The target is a Bacteroides nucleotidyl transferase, the AbiEii toxin of a type IV toxin-antitoxin system: MVKVPFSMENSWFSGNSVLTTYVLDELLGTKLRALYQRKKGRDLFDLYKALSTTEVDPEIIVRCYKRYMDFSVSKPPTYKQFMQNMESKMIDPDFMGDMENLLHSDEIYDIQKAYEIVKEKIIDRLIE

The starting design was a helical minibinder of 63 residues: MKEQIAKLEILMQSKDPAVKLAAEIWHRELVEIEENIGNPKYKEDAIIYSGQAQALIDIQFNQ

Backbone model:
Amino acid sequence: MVKVPFSMENSWFSGNSVLTTYVLDELLGTKLRALYQRKKGRDLFDLYKALSTTEVDPEIIVRCYKRYMDFSVSKPPTYKQFMQNMESKMIDPDFMGDMENLLHSDEIYDIQKAYEIVKEKIIDRLIE
Amino acid sequence: MKEQIAKLEILMQSKDPAVKLAAEIWHRELVEIEENIGNPKYKEDAIIYSGQAQALIDIQFNQ
């Protein structure tokens, strides 16, 4: 079942930039789900890039993630399960090497730093 | 979904960093979903990402 990703609550107000921001936050909620459910380092990169280059709201991202997991799986992962999953991925060559086709030669990407930032801003909100 | 992919390729040139990043991410996801038609692992993603991408497209192209 597909719902319109955001409500039509006077959506032209404050322009398309407010609406665009909500769309990106919702996308990143589904990326947080993907980060857990699949073994693709690009999912970590996308979250990091959004946090570092755009005005995203981690609270909205996590809310969207939780809504998603409640409809998608019978039991969403706990924070402990999420962290164990990530620690395994951070030593997995397939996860760590996934970015090779996404980076051009002059782009600097520190995946350890990216994980620390995504953990601090987003994943740690799952502790509750 | 091919039409969405083509429009996302235009939006990947956007000077708005949020539009550009969202378009790049959805383009990558929709291309992968197109390559995996029939795989049940992608069924929910196909519905969700296509809807999200269409919302961005509608905003940016004024329909």

The site lay mostly on target helices, with a hydrophobic patch around V23 and L27 bordered by charged residues such as K31, R33, R38, R42 and D46. The binder covered it with helices 2 and 3, placing I25, W26 and Y49 against the patch while R28, E29, E32 and D45 formed salt bridges around it. All structures and binding effects described here were computed, not measured.

The first variant, Y49->K, left predicted binding about the same and was not kept. On binder helix 3, the tyrosine had rested against target L27, whereas the lysine sat near the like charge of target R38. The binder shifted, separating its W26 from target V23 and its E32 from target K40. These contacts do not explain why there was no clear cost.

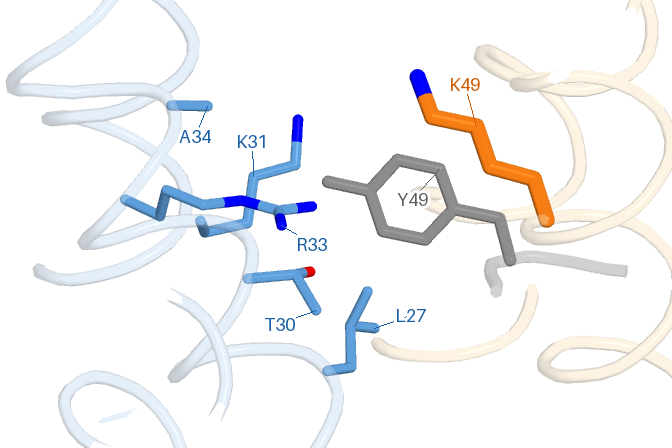
Y49->K near target L27, T30 and K31, with the old side chain in gray, the new one in orange and target residues in blue. Throughout, dashed lines are the polar contacts of just the one model drawn; some don't hold up in repeat predictions, and the text doesn't count them.

D45->S also made little difference to computed binding, so the starting design remained the running best. Serine gave up the salt bridge from helix 3 to target R33, but the binder's neighboring E44 took it over, which probably offset the loss.

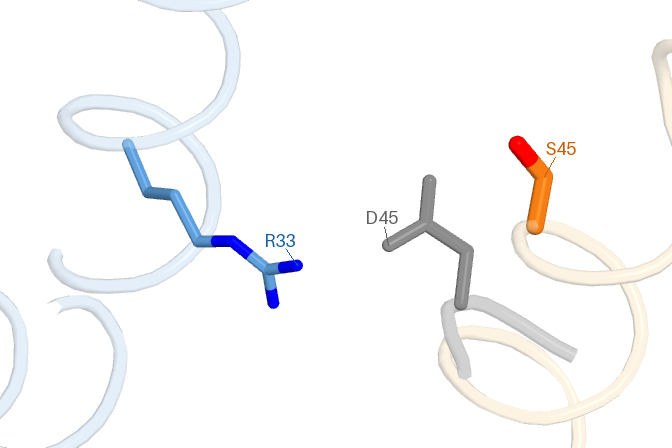
D45->S beside target R33.

I25->N + Q52->F was a poorer predicted binder and was dropped. Binder I25 had lain against target L27 and D46, while Q52 only grazed the site. The variant could not be placed reliably on the target. A polar asparagine may suit the hydrophobic patch badly, or phenylalanine may crowd the interface, but neither mutation was tried alone.

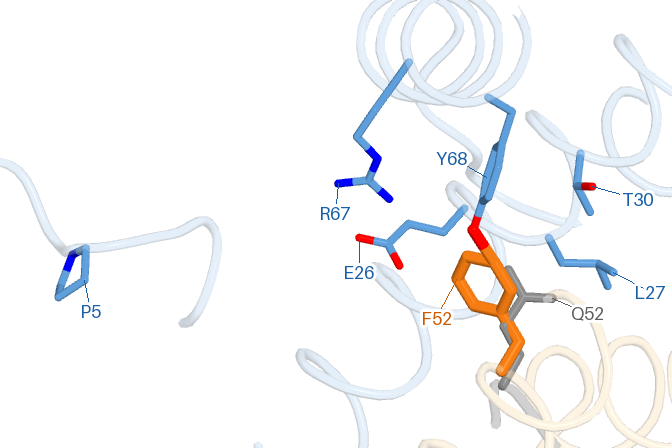
Q52->F among target E26, L27, T30 and Y68.

With A55->K, predicted binding was stronger, and this became the running best. The alanine on helix 3 had touched target F6; the lysine reached target E26 and formed a salt bridge. The gain plausibly came from engaging a part of the target helix that alanine was too short to reach.

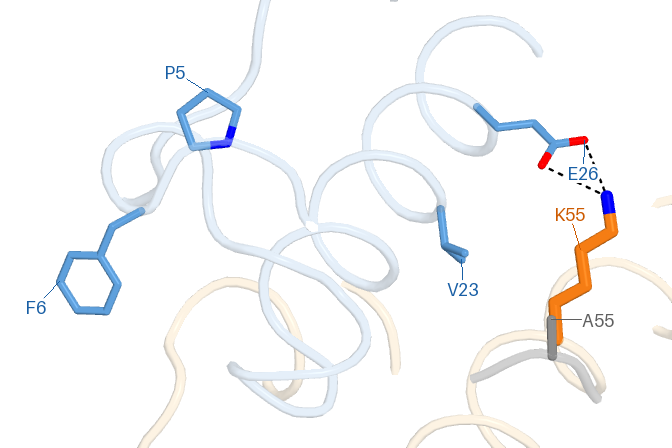
A55->K with target F6, V23 and E26.

Computed binding went down with L21->Q, so leucine stayed. Both side chains sat against target K49 and A50 from helix 2, and glutamine even added a hydrogen bond to the backbone of target D46. That bond may not have repaid the cost of taking a polar amide out of water.

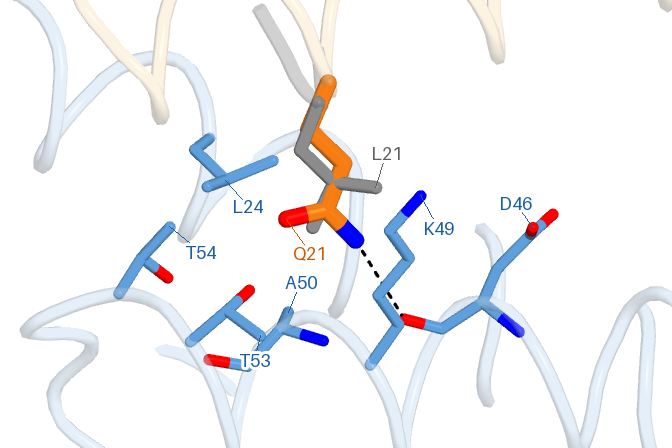
L21->Q beside target D46, K49 and A50.

A22->M was computed to be roughly neutral and was not kept. The alanine on helix 2 had hardly reached target L24 and L27, whereas methionine settled against both, and against V23. Meanwhile, binder Q60 lost its hydrogen bond to target T20, perhaps cancelling the benefit of the extra packing.

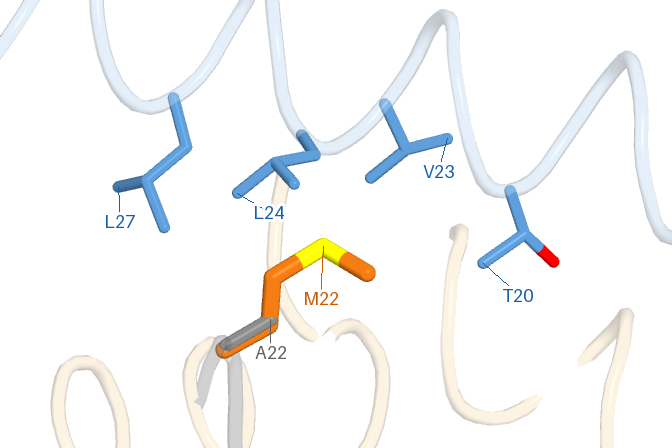
A22->M facing target T20, V23, L24 and L27.

Predicted binding held steady with Q60->E, and the running best did not change. Near the end of helix 3, glutamate made a hydrogen bond to target T20 just as glutamine had. Either can accept a bond from a threonine hydroxyl, so the charge seemed to add little.

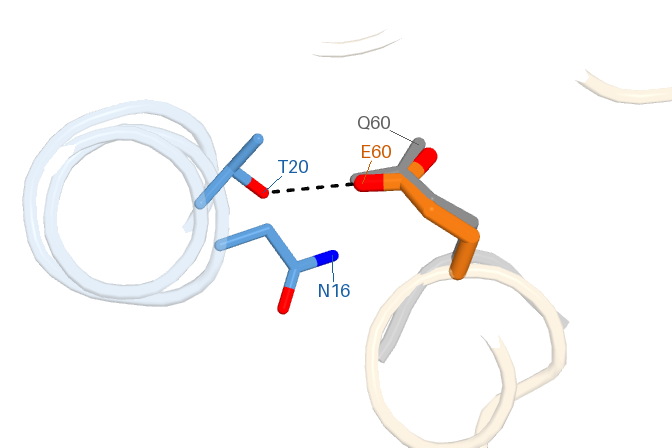
Q60->E near target N16 and T20.

A22->M + D45->L was computed to be favorable, and both mutations joined K55 in the running best. Methionine again lay against target V23, L24 and L27. Leucine gave up the aspartate's salt bridges to target R33 and R38, but binder E44 picked up R33, and binder Q52 gained a hydrogen bond to target Y68. Elsewhere, contacts with target T20, T30 and K40 were lost. Since A22->M alone had been neutral, the leucine evidently mattered, though whether it needed the methionine was not tested.

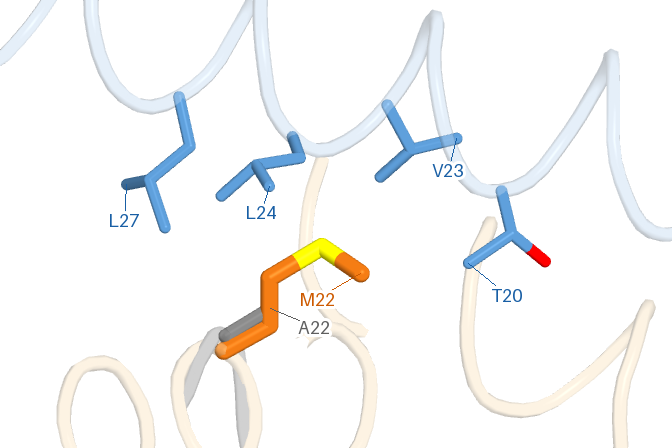
A22->M with target V23, L24 and L27.

K43->A had no clear effect on computed binding and was set aside. Neither lysine nor alanine made lasting contact with the target from this helix 3 position, so there was probably little to gain or lose.

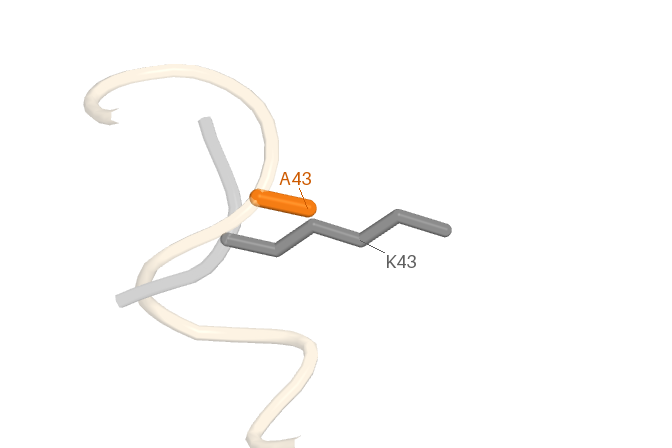
K43->A, with no target residue close enough to draw.

W26->F gave a better predicted binder and was carried forward. The smaller ring on helix 2 kept the same partners, target V23 and L27. The new contacts appeared on helix 3, where binder I48 met target Y68, Q52 met target E26, and Q60 regained its hydrogen bond to target T20. Phenylalanine may have filled the patch while letting the neighboring helix seat better.

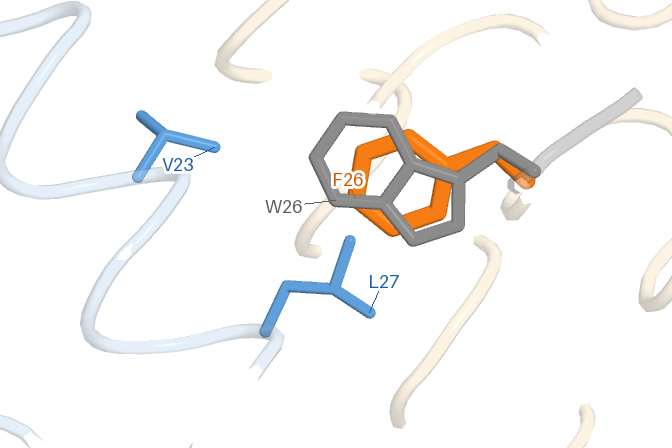
W26->F against target V23 and L27.

Predicted binding was weaker with F26->L + I48->V, and the pair was discarded. Leucine still reached target L27 but lost V23. Binder I48 had leaned on target T30 and Y68, while the shorter valine only brushed T30. Both mutations thinned the hydrophobic packing, and either could have been responsible.

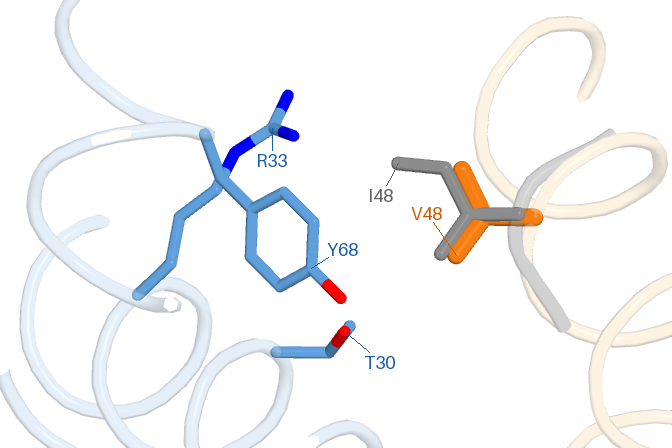
I48->V near target T30, R33 and Y68.

I48->P was computed to be unfavorable, so isoleucine stayed. Proline kept the contact with target T30 but lost Y68, and the salt bridge from binder E44 to target R33 disappeared. Lacking a backbone amide hydrogen, proline may also have distorted helix 3.

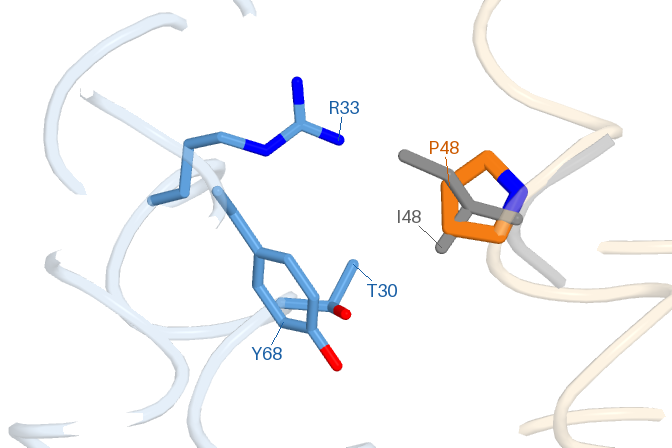
I48->P near target T30, R33 and Y68.

K55->T left computed binding essentially level and was not adopted. The salt bridge to target E26 went, and threonine nestled against target V23 instead. In this background, the position apparently could trade a charge pair for close packing.

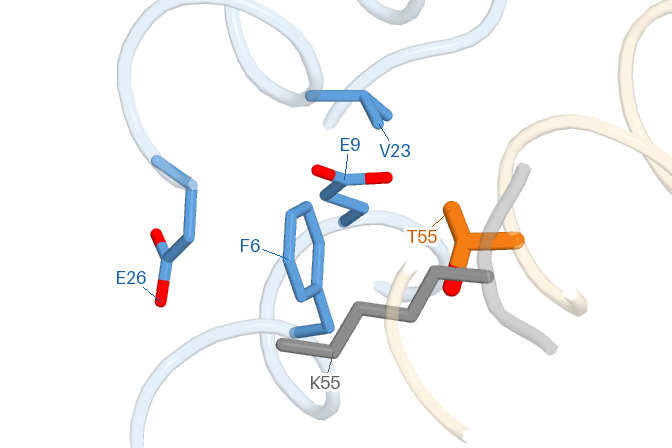
K55->T with target F6, V23 and E26.

Q4->L was neither a better nor a poorer predicted binder, and glutamine stayed. This position lay on binder helix 1, and neither side chain engaged the target consistently.

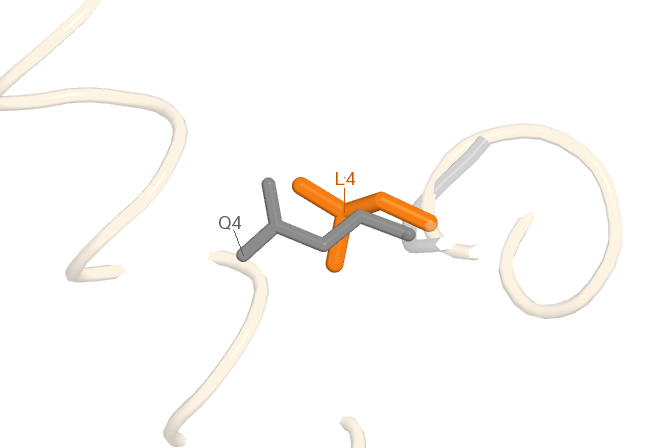
Q4->L, with no target residue near enough to show.

With K55->V, predicted binding was again about the same, and the running best kept its lysine. Like threonine, valine exchanged the salt bridge with target E26 for contact with target V23. The two have similar branched shapes, which supports the idea that packing could stand in for charge here.

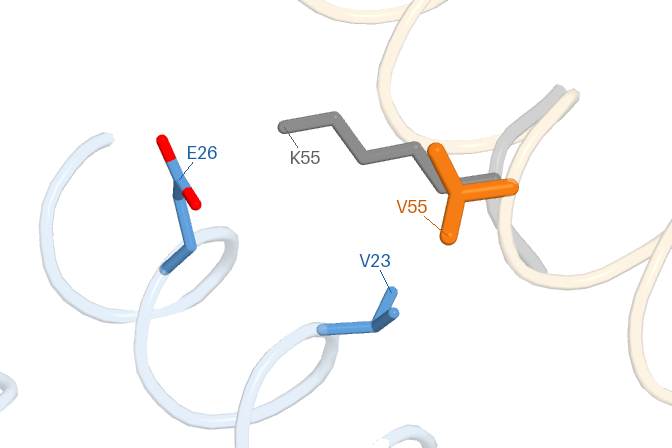
K55->V beside target V23 and E26.

F26->I sent computed binding down and was not kept. Like leucine before it, isoleucine touched target L27 but missed V23. Binder I48 and Q52 also lost their contacts with target Y68. An aromatic ring seemed better able to span the patch than either aliphatic side chain.

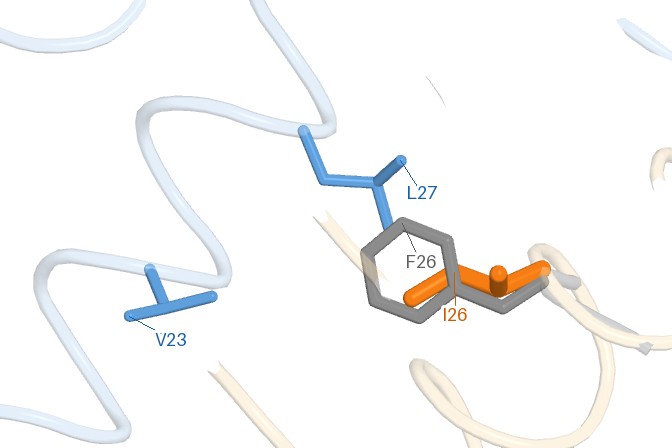
F26->I against target V23 and L27.

For K55->L + I59->R, predicted binding was weaker, leaving the running best unchanged. Leucine lost the salt bridge to target E26 and scarcely reached V23. Further along helix 3, arginine gave up the isoleucine's packing against target L19 for glancing contacts with N16, T20 and V23, and binder Q60 lost its hydrogen bond to target T20. Neither new residue appeared to replace what it removed, though their effects cannot be separated.

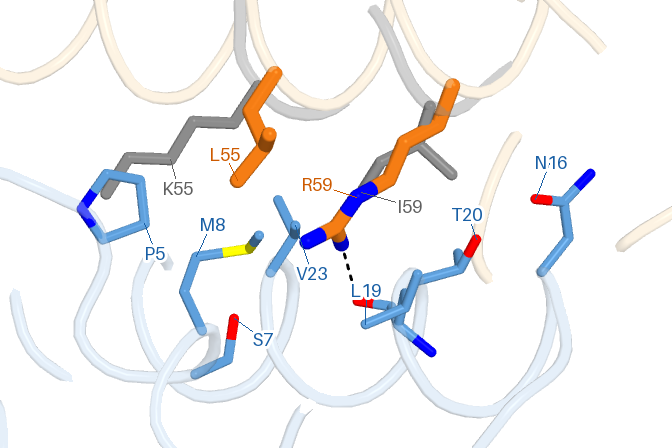
K55->L + I59->R near target N16, L19, T20 and V23.

The overall best design carried A22->M + W26->F + D45->L + A55->K, and its predicted binding was far stronger than that of the start, with a confidently modelled interface: MKEQIAKLEILMQSKDPAVKLMAEIFHRELVEIEENIGNPKYKELAIIYSGQAQKLIDIQFNQ

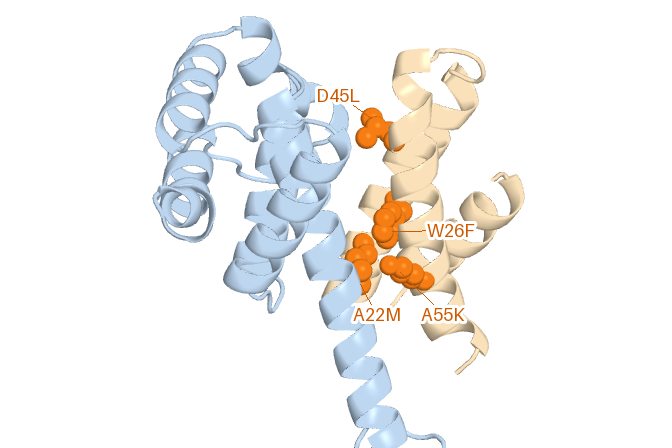
The whole final complex, with the target in pale blue, the binder in pale orange and side chains that differ from the start as orange spheres.

For this target, the predictions favored a hydrophobic face on binder helix 2. M22, I25 and F26 covered the patch around target V23 and L27, with L21 against target K49 and A50. Phenylalanine was the best residue tried at position 26, while M22 was part of a gain only alongside L45. On helix 3, the favored design placed I48 against target T30 and Y68, and I59 against target L19. Position 55 did about equally well with lysine pairing with target E26 or with threonine or valine touching target V23.

Around this core, binder R28 paired with target D46, E29 with target K31 and R38, E32 with target R42, and E44 with target R33, though none of these binder residues was varied. Binder Q52 and Q60 supplied hydrogen bonds, and the single mutations at positions 4, 43, 49 and 60 changed little.

The predictions argued against glutamine at binder position 21, isoleucine at 26 and proline at 48. Less certainly, because the mutations came in pairs, they also disfavored polar or charged replacements for I25 and I59, a bulky ring at 52, leucine at 26 or 55, and a shorter side chain at 48.